Interviewer: This site on BetI, a transcriptional regulator from Chromohalobacter, mixes charged helix surfaces with aromatic and aliphatic side chains. How does a nanobody satisfy both?

The target is: MEPETRKRTIIEATLKCVTRYGHAGTTMTRVAREAGASIGLVSHYFQSKESLMLAAYQELTEQLRRESDQRDAALECSARERLTLMIRSAFKSEIFNQQVLASWVGFWSAAVATPSLASLNRKLYEEYREEMQSLVEALATEEGRVIDSKGIARILTALVDGYWLEWALDPEAFKVEEALQDSLEIAERLLRD

The starting nanobody is: QVQLVESGGGSVQAGGSLRLSCAASGNIRNVRAMGWFRQGPGKEREGVASIYIGDGSTYYTDSVKGRFTISQDNAKNTIYLQMNSLKPEDTAMYFCAGRKLVVGFGGNAVSTVYWGRGTQVTVSS

Predicted starting complex, target first:
Amino acid sequence: MEPETRKRTIIEATLKCVTRYGHAGTTMTRVAREAGASIGLVSHYFQSKESLMLAAYQELTEQLRRESDQRDAALECSARERLTLMIRSAFKSEIFNQQVLASWVGFWSAAVATPSLASLNRKLYEEYREEMQSLVEALATEEGRVIDSKGIARILTALVDGYWLEWALDPEAFKVEEALQDSLEIAERLLRD
Amino acid sequence: QVQLVESGGGSVQAGGSLRLSCAASGNIRNVRAMGWFRQGPGKEREGVASIYIGDGSTYYTDSVKGRFTISQDNAKNTIYLQMNSLKPEDTAMYFCAGRKLVVGFGGNAVSTVYWGRGTQVTVSS
Repeated sequence: MEPETRKRTIIEATLKCVTRYGHAGTTMTRVAREAGASIGLVSHYFQSKESLMLAAYQELTEQLRRESDQRDAALECSARERLTLMIRSAFKSEIFNQQVLASWVGFWSAAVATPSLASLNRKLYEEYREEMQSLVEALATEEGRVIDSKGIARILTALVDGYWLEWALDPEAFKVEEALQDSLEIAERLLRD
Repeated sequence: QVQLVESGGGSVQAGGSLRLSCAASGNIRNVRAMGWFRQGPGKEREGVASIYIGDGSTYYTDSVKGRFTISQDNAKNTIYLQMNSLKPEDTAMYFCAGRKLVVGFGGNAVSTVYWGRGTQVTVSS
């Protein structure tokens, strides 16, 4: 088996363990068992749980990107339509469910304590906010507006994360449709003012 | 973030050919689709041809099928539009567009379309 195929197998096993056990419950022993490999083989490719988790979360983001690429709107959509689609996608059932959100809350907890995971989190959010800012800038240009695109990107990112966190902790705190409509209304108000 | 620079526009007689180029630069890692749009006098901007960077699949608007060919050179981060059998109604400003896709935590995505400044194509009867 090629070394890259072995690495990929171990990474995929790690993602399965995270889904089943959460971040804290994912151990080198459990990953090795899931991969059908010895702990020694896993340690050959990944020196620690930290390095393994870093690789696993990087792979997860790449998989989500590939999946989203096929489902995204055509080039002809306006920036306003794309902003609306972005907000709606944040609350769709593929993302807004207990298993997915609990896993990300676990990652956030680990990132606070673990410098390499904190760096991954920062990189992912910087890329996301920069692209959100670019989307709002495109909207401003298309509609002939002058708006605080950086501020709006920051606010919308935090708003969605706040709803994700609250729902992960208490799925009965609100209905997903309410959070979606709140987010759409807040976005509209920010674009006006 | 992403800069798109078109070239190759100009004037030709009906039945002639032109080849447009669009070079992408800047933060292009997540550009997943590129394409050509055009805007004729007094008309709305319309899509002409597009290509997915990953799998190379293409799309063409009906009025250019068989006459226009979109292609890519990934080593140069460039797409091309070969325009053959040009007609006066193809006269327009041609814009390159690129779609960037960034995925955040939980799988939510933001998608932005970047535009070039355009290159004029004029077809005389």

Designer: It has to pair the polar groups while covering the greasy ones. Every structure and outcome here is a computed prediction, with nothing measured in a lab.

Interviewer: The first round changes the binder's Gly107 to Phe in CDR3, where glycine grazes BetI's Leu64, Ser68 and Ile95. Is predicted binding better, worse or the same?

Designer: Far worse. The ring rests against target Ile95 and Trp164, but binder Asn108 loses its hold on target Tyr128 and Trp164. The bulk probably displaces this neighbour.

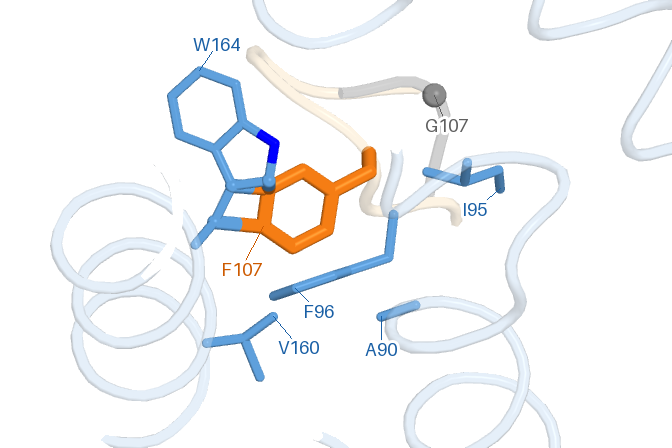
Gly107 to Phe, overlaid near target Ile95 and Trp164, with the old residue gray, the new orange and the target's blue. Each close-up shows one of several predicted models, with close polar atoms joined by dashes; the text follows the consensus of the predictions, so the two can differ.

Interviewer: Next come Arg29 to Gln in CDR1 and Tyr114 to Asn in CDR3. The arginine forms a salt bridge with BetI's Glu127; the tyrosine hydrogen-bonds to its Glu131 and Ser134. Does the modelled association weaken or strengthen?

Designer: It weakens. Gln29 only brushes target Arg65, and Asn114 finds no stable partner. Either loss could be responsible.

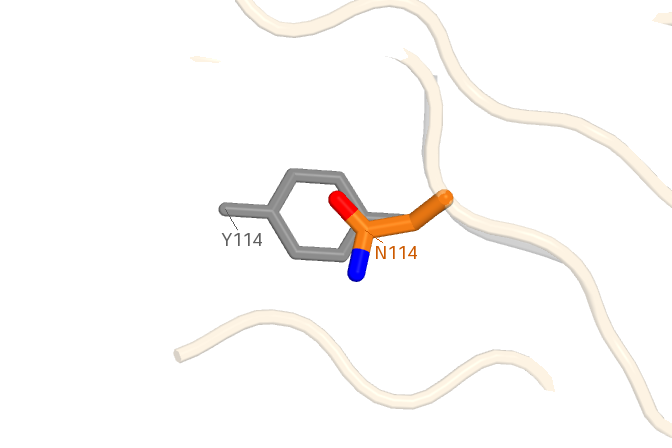
Tyr114 to Asn, with the old binder overlaid on the new pose.

Interviewer: Take Phe105 to Arg with Gly107 to Lys. The phenylalanine lies against BetI's Trp104, Phe107 and Leu124, the glycine near its Ile95. Is this variant expected to outperform the start?

Designer: No, it falls far short, and its position on BetI is uncertain. Charges may suit these hydrophobic surroundings poorly, though the changes cannot be separated.

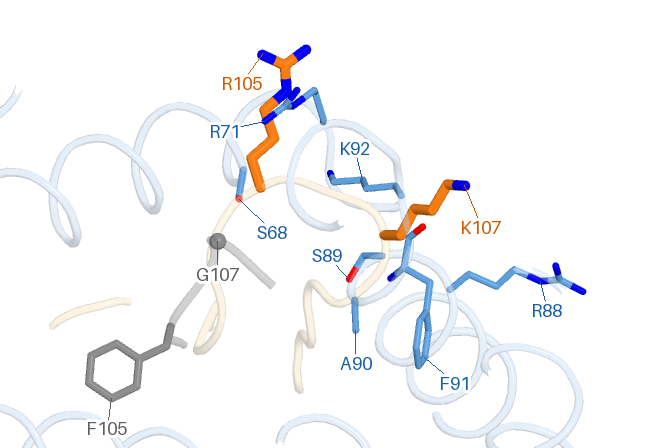
Phe105 to Arg and Gly107 to Lys, overlaid on the earlier pose with target Arg71, Arg88 and Phe91.

Interviewer: In CDR3, Gly104 to Asn replaces a residue that skims BetI's Tyr128. True or false: predicted binding stays about equal?

Designer: False; it improves, making this the current lead. Asn104 nestles against target Tyr125, Tyr128 and Trp164, probably filling space that glycine leaves empty.

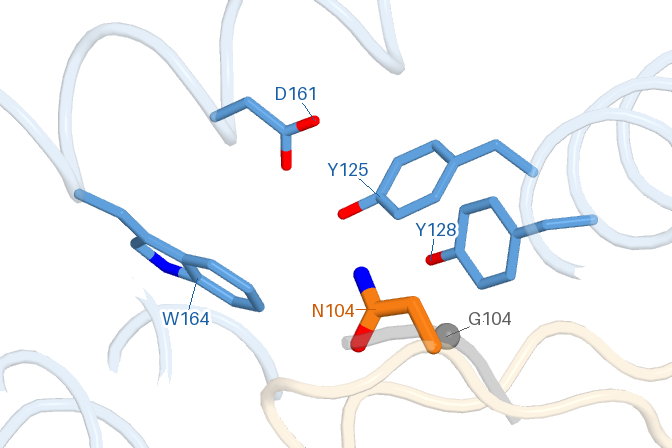
Gly104 to Asn among target Tyr125, Tyr128 and Trp164.

Interviewer: Now Val103 to Phe and Thr112 to Met, both in CDR3. The valine touches BetI's Leu64 and Arg65; the threonine hydrogen-bonds to its Glu131. Is computed binding strength sacrificed?

Designer: Yes, heavily, and no reliable arrangement emerges. The ring may be too large, and methionine lacks threonine's hydroxyl, but neither can be singled out.

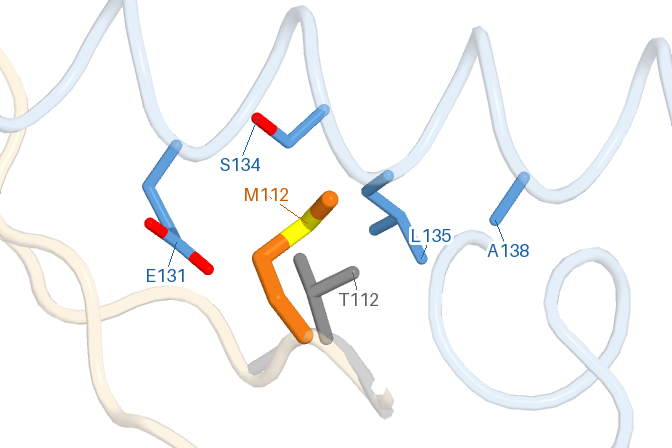
Thr112 to Met, overlaid on the earlier pose near target Glu131, Ser134 and Leu135.

Interviewer: Evaluate Tyr114 to His, at the position that hydrogen-bonds to BetI's Glu131 and Ser134.

Designer: It probably underperforms the current lead. Histidine keeps only the Glu131 bond, suggesting that the shorter side chain cannot span both partners.

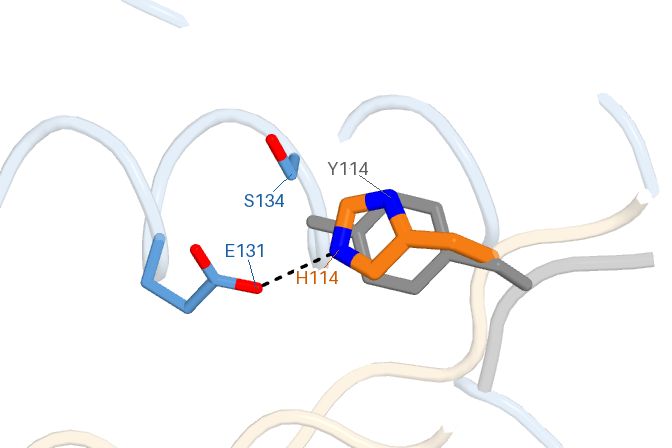
Tyr114 to His beside target Glu131 and Ser134.

Interviewer: Asn30 to Tyr alters a CDR1 residue resting on BetI's Arg65. Better, worse or the same in the prediction?

Designer: Better, so it joins Asn104 in the current lead. Tyr30 stays against Arg65 and adds a hydrogen bond to target Glu62, plausibly through its longer reach.

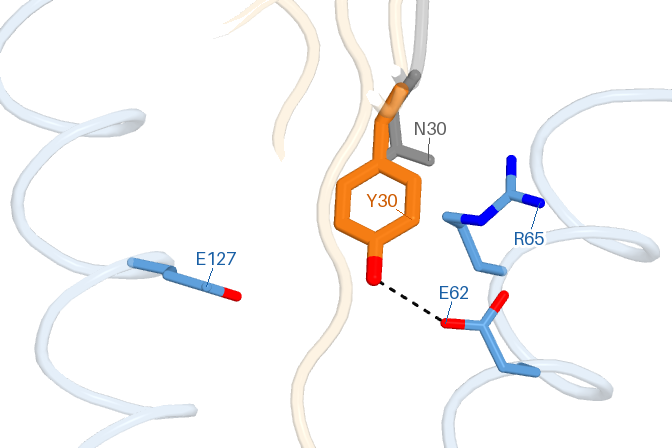
Asn30 to Tyr with target Glu62 and Arg65.

Interviewer: Then Asn108 to Ser in CDR3. The asparagine contacts BetI's Met86, Ala90 and Trp164 and hydrogen-bonds to its Tyr128. Does the modelled association tighten or loosen?

Designer: It loosens. Serine keeps the hydrogen bond but no longer reaches Met86, and binder Arg99 loses its salt bridge to target Asp72. The smaller residue may seat the loop less well.

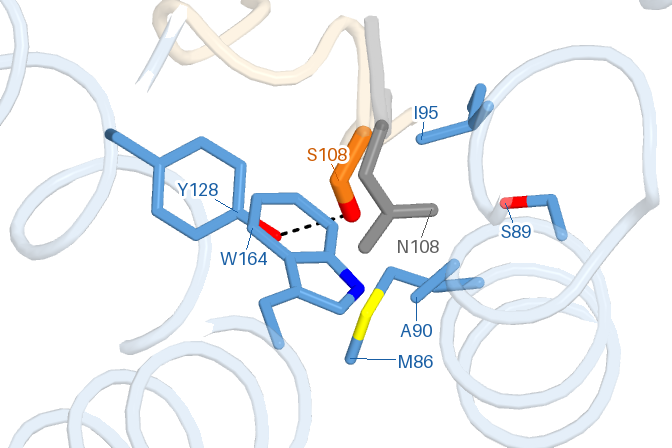
Asn108 to Ser among target Met86, Ala90, Tyr128 and Trp164.

Interviewer: This round pairs Asn104 to Asp, against BetI's Tyr125, Tyr128 and Trp164, with Tyr114 to Asn, at its Glu131 and Ser134. Is it predicted to beat the current lead?

Designer: No, it does far worse, with no dependable placement. Burying a carboxylate among aromatic rings is probably costly, but losing Tyr114 may also contribute.

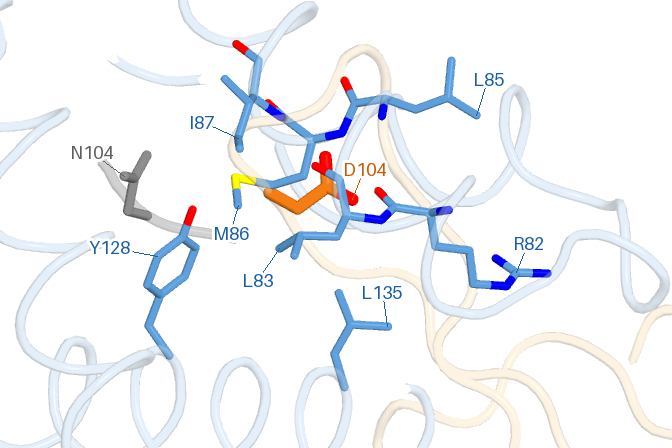
Asn104 to Asp, overlaid on the earlier pose with target Met86, Tyr128 and Leu135.

Interviewer: Arg99 to Tyr changes a CDR3 residue that forms salt bridges with BetI's Asp69 and Asp72. Suppose I claim that computed binding is about equal.

Designer: False; it is far worse. Tyrosine only leans on target Leu75, and binder Ser111 also loses its bond to Asp72. That acidic pair appears to need a positive partner.

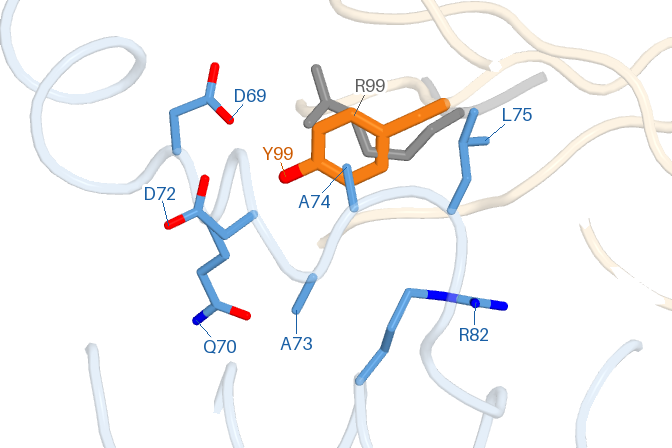
Arg99 to Tyr near target Asp69, Asp72 and Leu75.

Interviewer: Its neighbour lies along BetI's Glu131 and pairs with that charge. Does Lys100 to Gly cost predicted strength?

Designer: Yes, a great deal, and the binder cannot be placed with confidence. Glycine removes the charged side chain and may also make CDR3 too flexible.

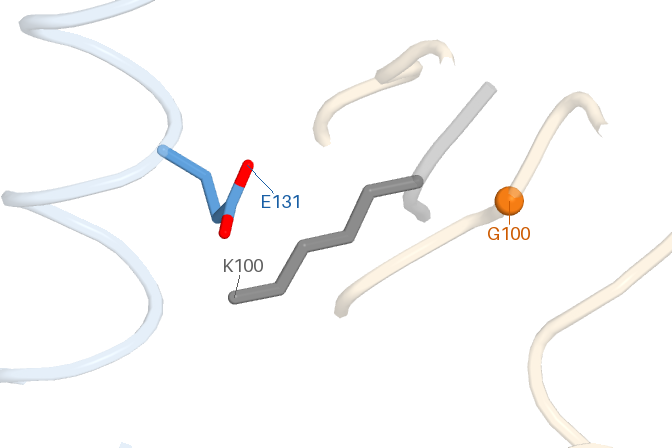
Lys100 to Gly beside target Glu131.

Interviewer: Assess Tyr52 to Arg in CDR2 together with Phe105 to Pro. The tyrosine hydrogen-bonds to BetI's Asp69; the phenylalanine now touches a target patch including Tyr57, Leu60, Phe107 and Leu124.

Designer: The pair probably outperforms the current lead, and both changes are kept. Arg52 forms a salt bridge with Asp69 and bonds to its backbone, while Pro105 sits against target Phe107, Leu124 and Tyr125. Charge pairing, a stiffer loop or both could explain the gain.

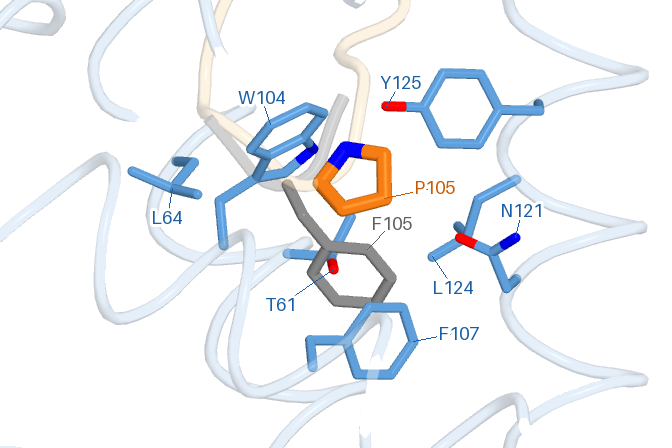
Phe105 to Pro among target Phe107, Leu124 and Tyr125.

Interviewer: In CDR3, Ser111 hydrogen-bonds to BetI's Asp72 and Arg82. Is Ser111 to Gln predicted to be better, worse or the same?

Designer: Worse. Both bonds disappear, leaving glancing contact with target Ala73, Arg82 and Leu135. Glutamine is presumably too long for that geometry.

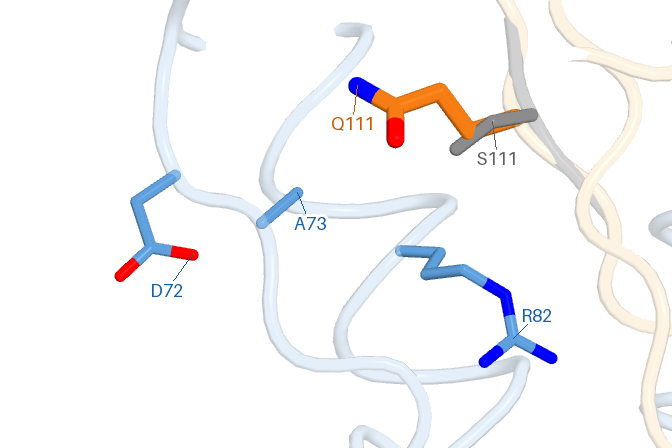
Ser111 to Gln near target Asp72, Ala73 and Arg82.

Interviewer: And Ser111 to Thr, facing those same two partners: does it weaken or strengthen the modelled association?

Designer: It weakens it. Threonine touches target Arg82 but makes neither bond, despite its hydroxyl. Together with glutamine, this suggests that serine's small size lets it line up with both.

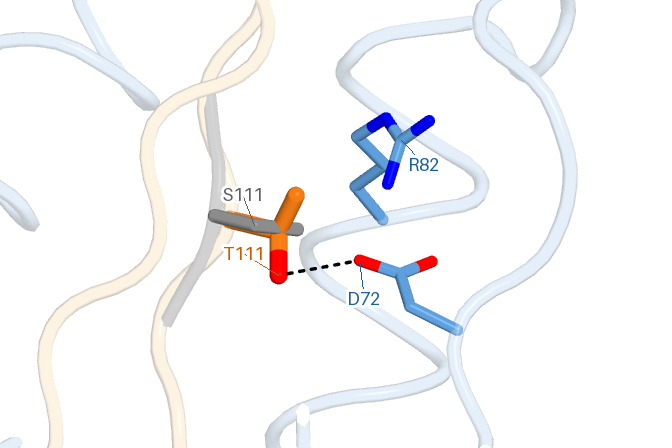
Ser111 to Thr beside target Asp72 and Arg82.

Interviewer: Ala33 to Ile enlarges a CDR1 residue that just reaches BetI's Leu75. Is it expected to outperform the current lead?

Designer: No, it is on par, so alanine stays. Isoleucine makes fuller contact with Leu75; the contacts don't explain why that brings no gain.

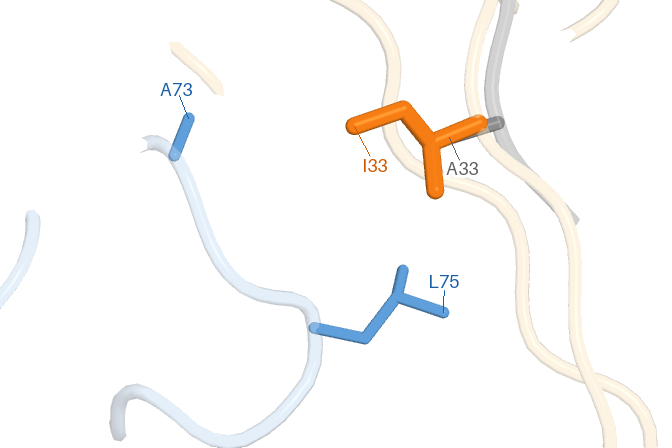
Ala33 to Ile near target Ala73 and Leu75.

Interviewer: Which design comes out best overall?

Designer: The one carrying Asn30 to Tyr, Tyr52 to Arg, Gly104 to Asn and Phe105 to Pro. It is predicted to bind far better than the start, with a confidently modelled interface, although Tyr30's bond to target Glu62 no longer appears.

Its sequence is: QVQLVESGGGSVQAGGSLRLSCAASGNIRYVRAMGWFRQGPGKEREGVASIRIGDGSTYYTDSVKGRFTISQDNAKNTIYLQMNSLKPEDTAMYFCAGRKLVVNPGGNAVSTVYWGRGTQVTVSS

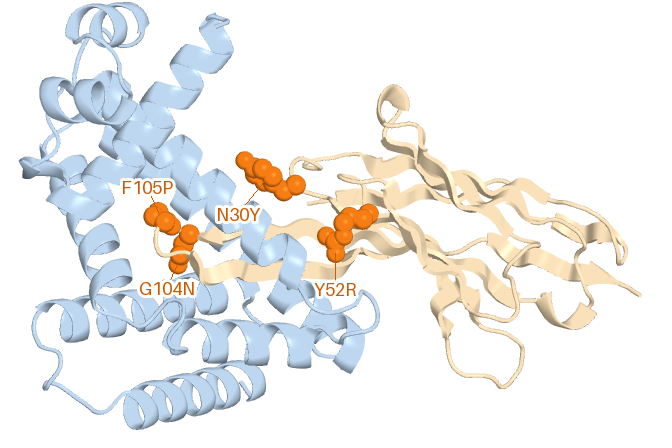
The final complex, with BetI pale blue, the binder pale orange and the changed side chains as orange spheres.

Interviewer: So what does this target want from a binder?

Designer: The predictions favor an interface carried mainly by CDR3, with positive side chains facing BetI's acids: binder Arg99 at Asp69 and Asp72, Lys100 at Glu131, and possibly Arg52 at Asp69. They also favor hydrogen-bonding groups of fitting length, namely a small serine at binder position 111 and a long tyrosine at 114, plus Tyr30 against target Arg65.

Around BetI's Tyr128 and Trp164, they prefer compact, neutral asparagines at binder positions 104 and 108, and they accept proline at 105 in combination with Arg52. They argue against bulk at binder position 107, enlarging Ser111, shortening Asn108 or Tyr114, and removing the charges at 99 and 100. Less certainly, since those changes come in pairs, they discourage putting new charges into the hydrophobic patch.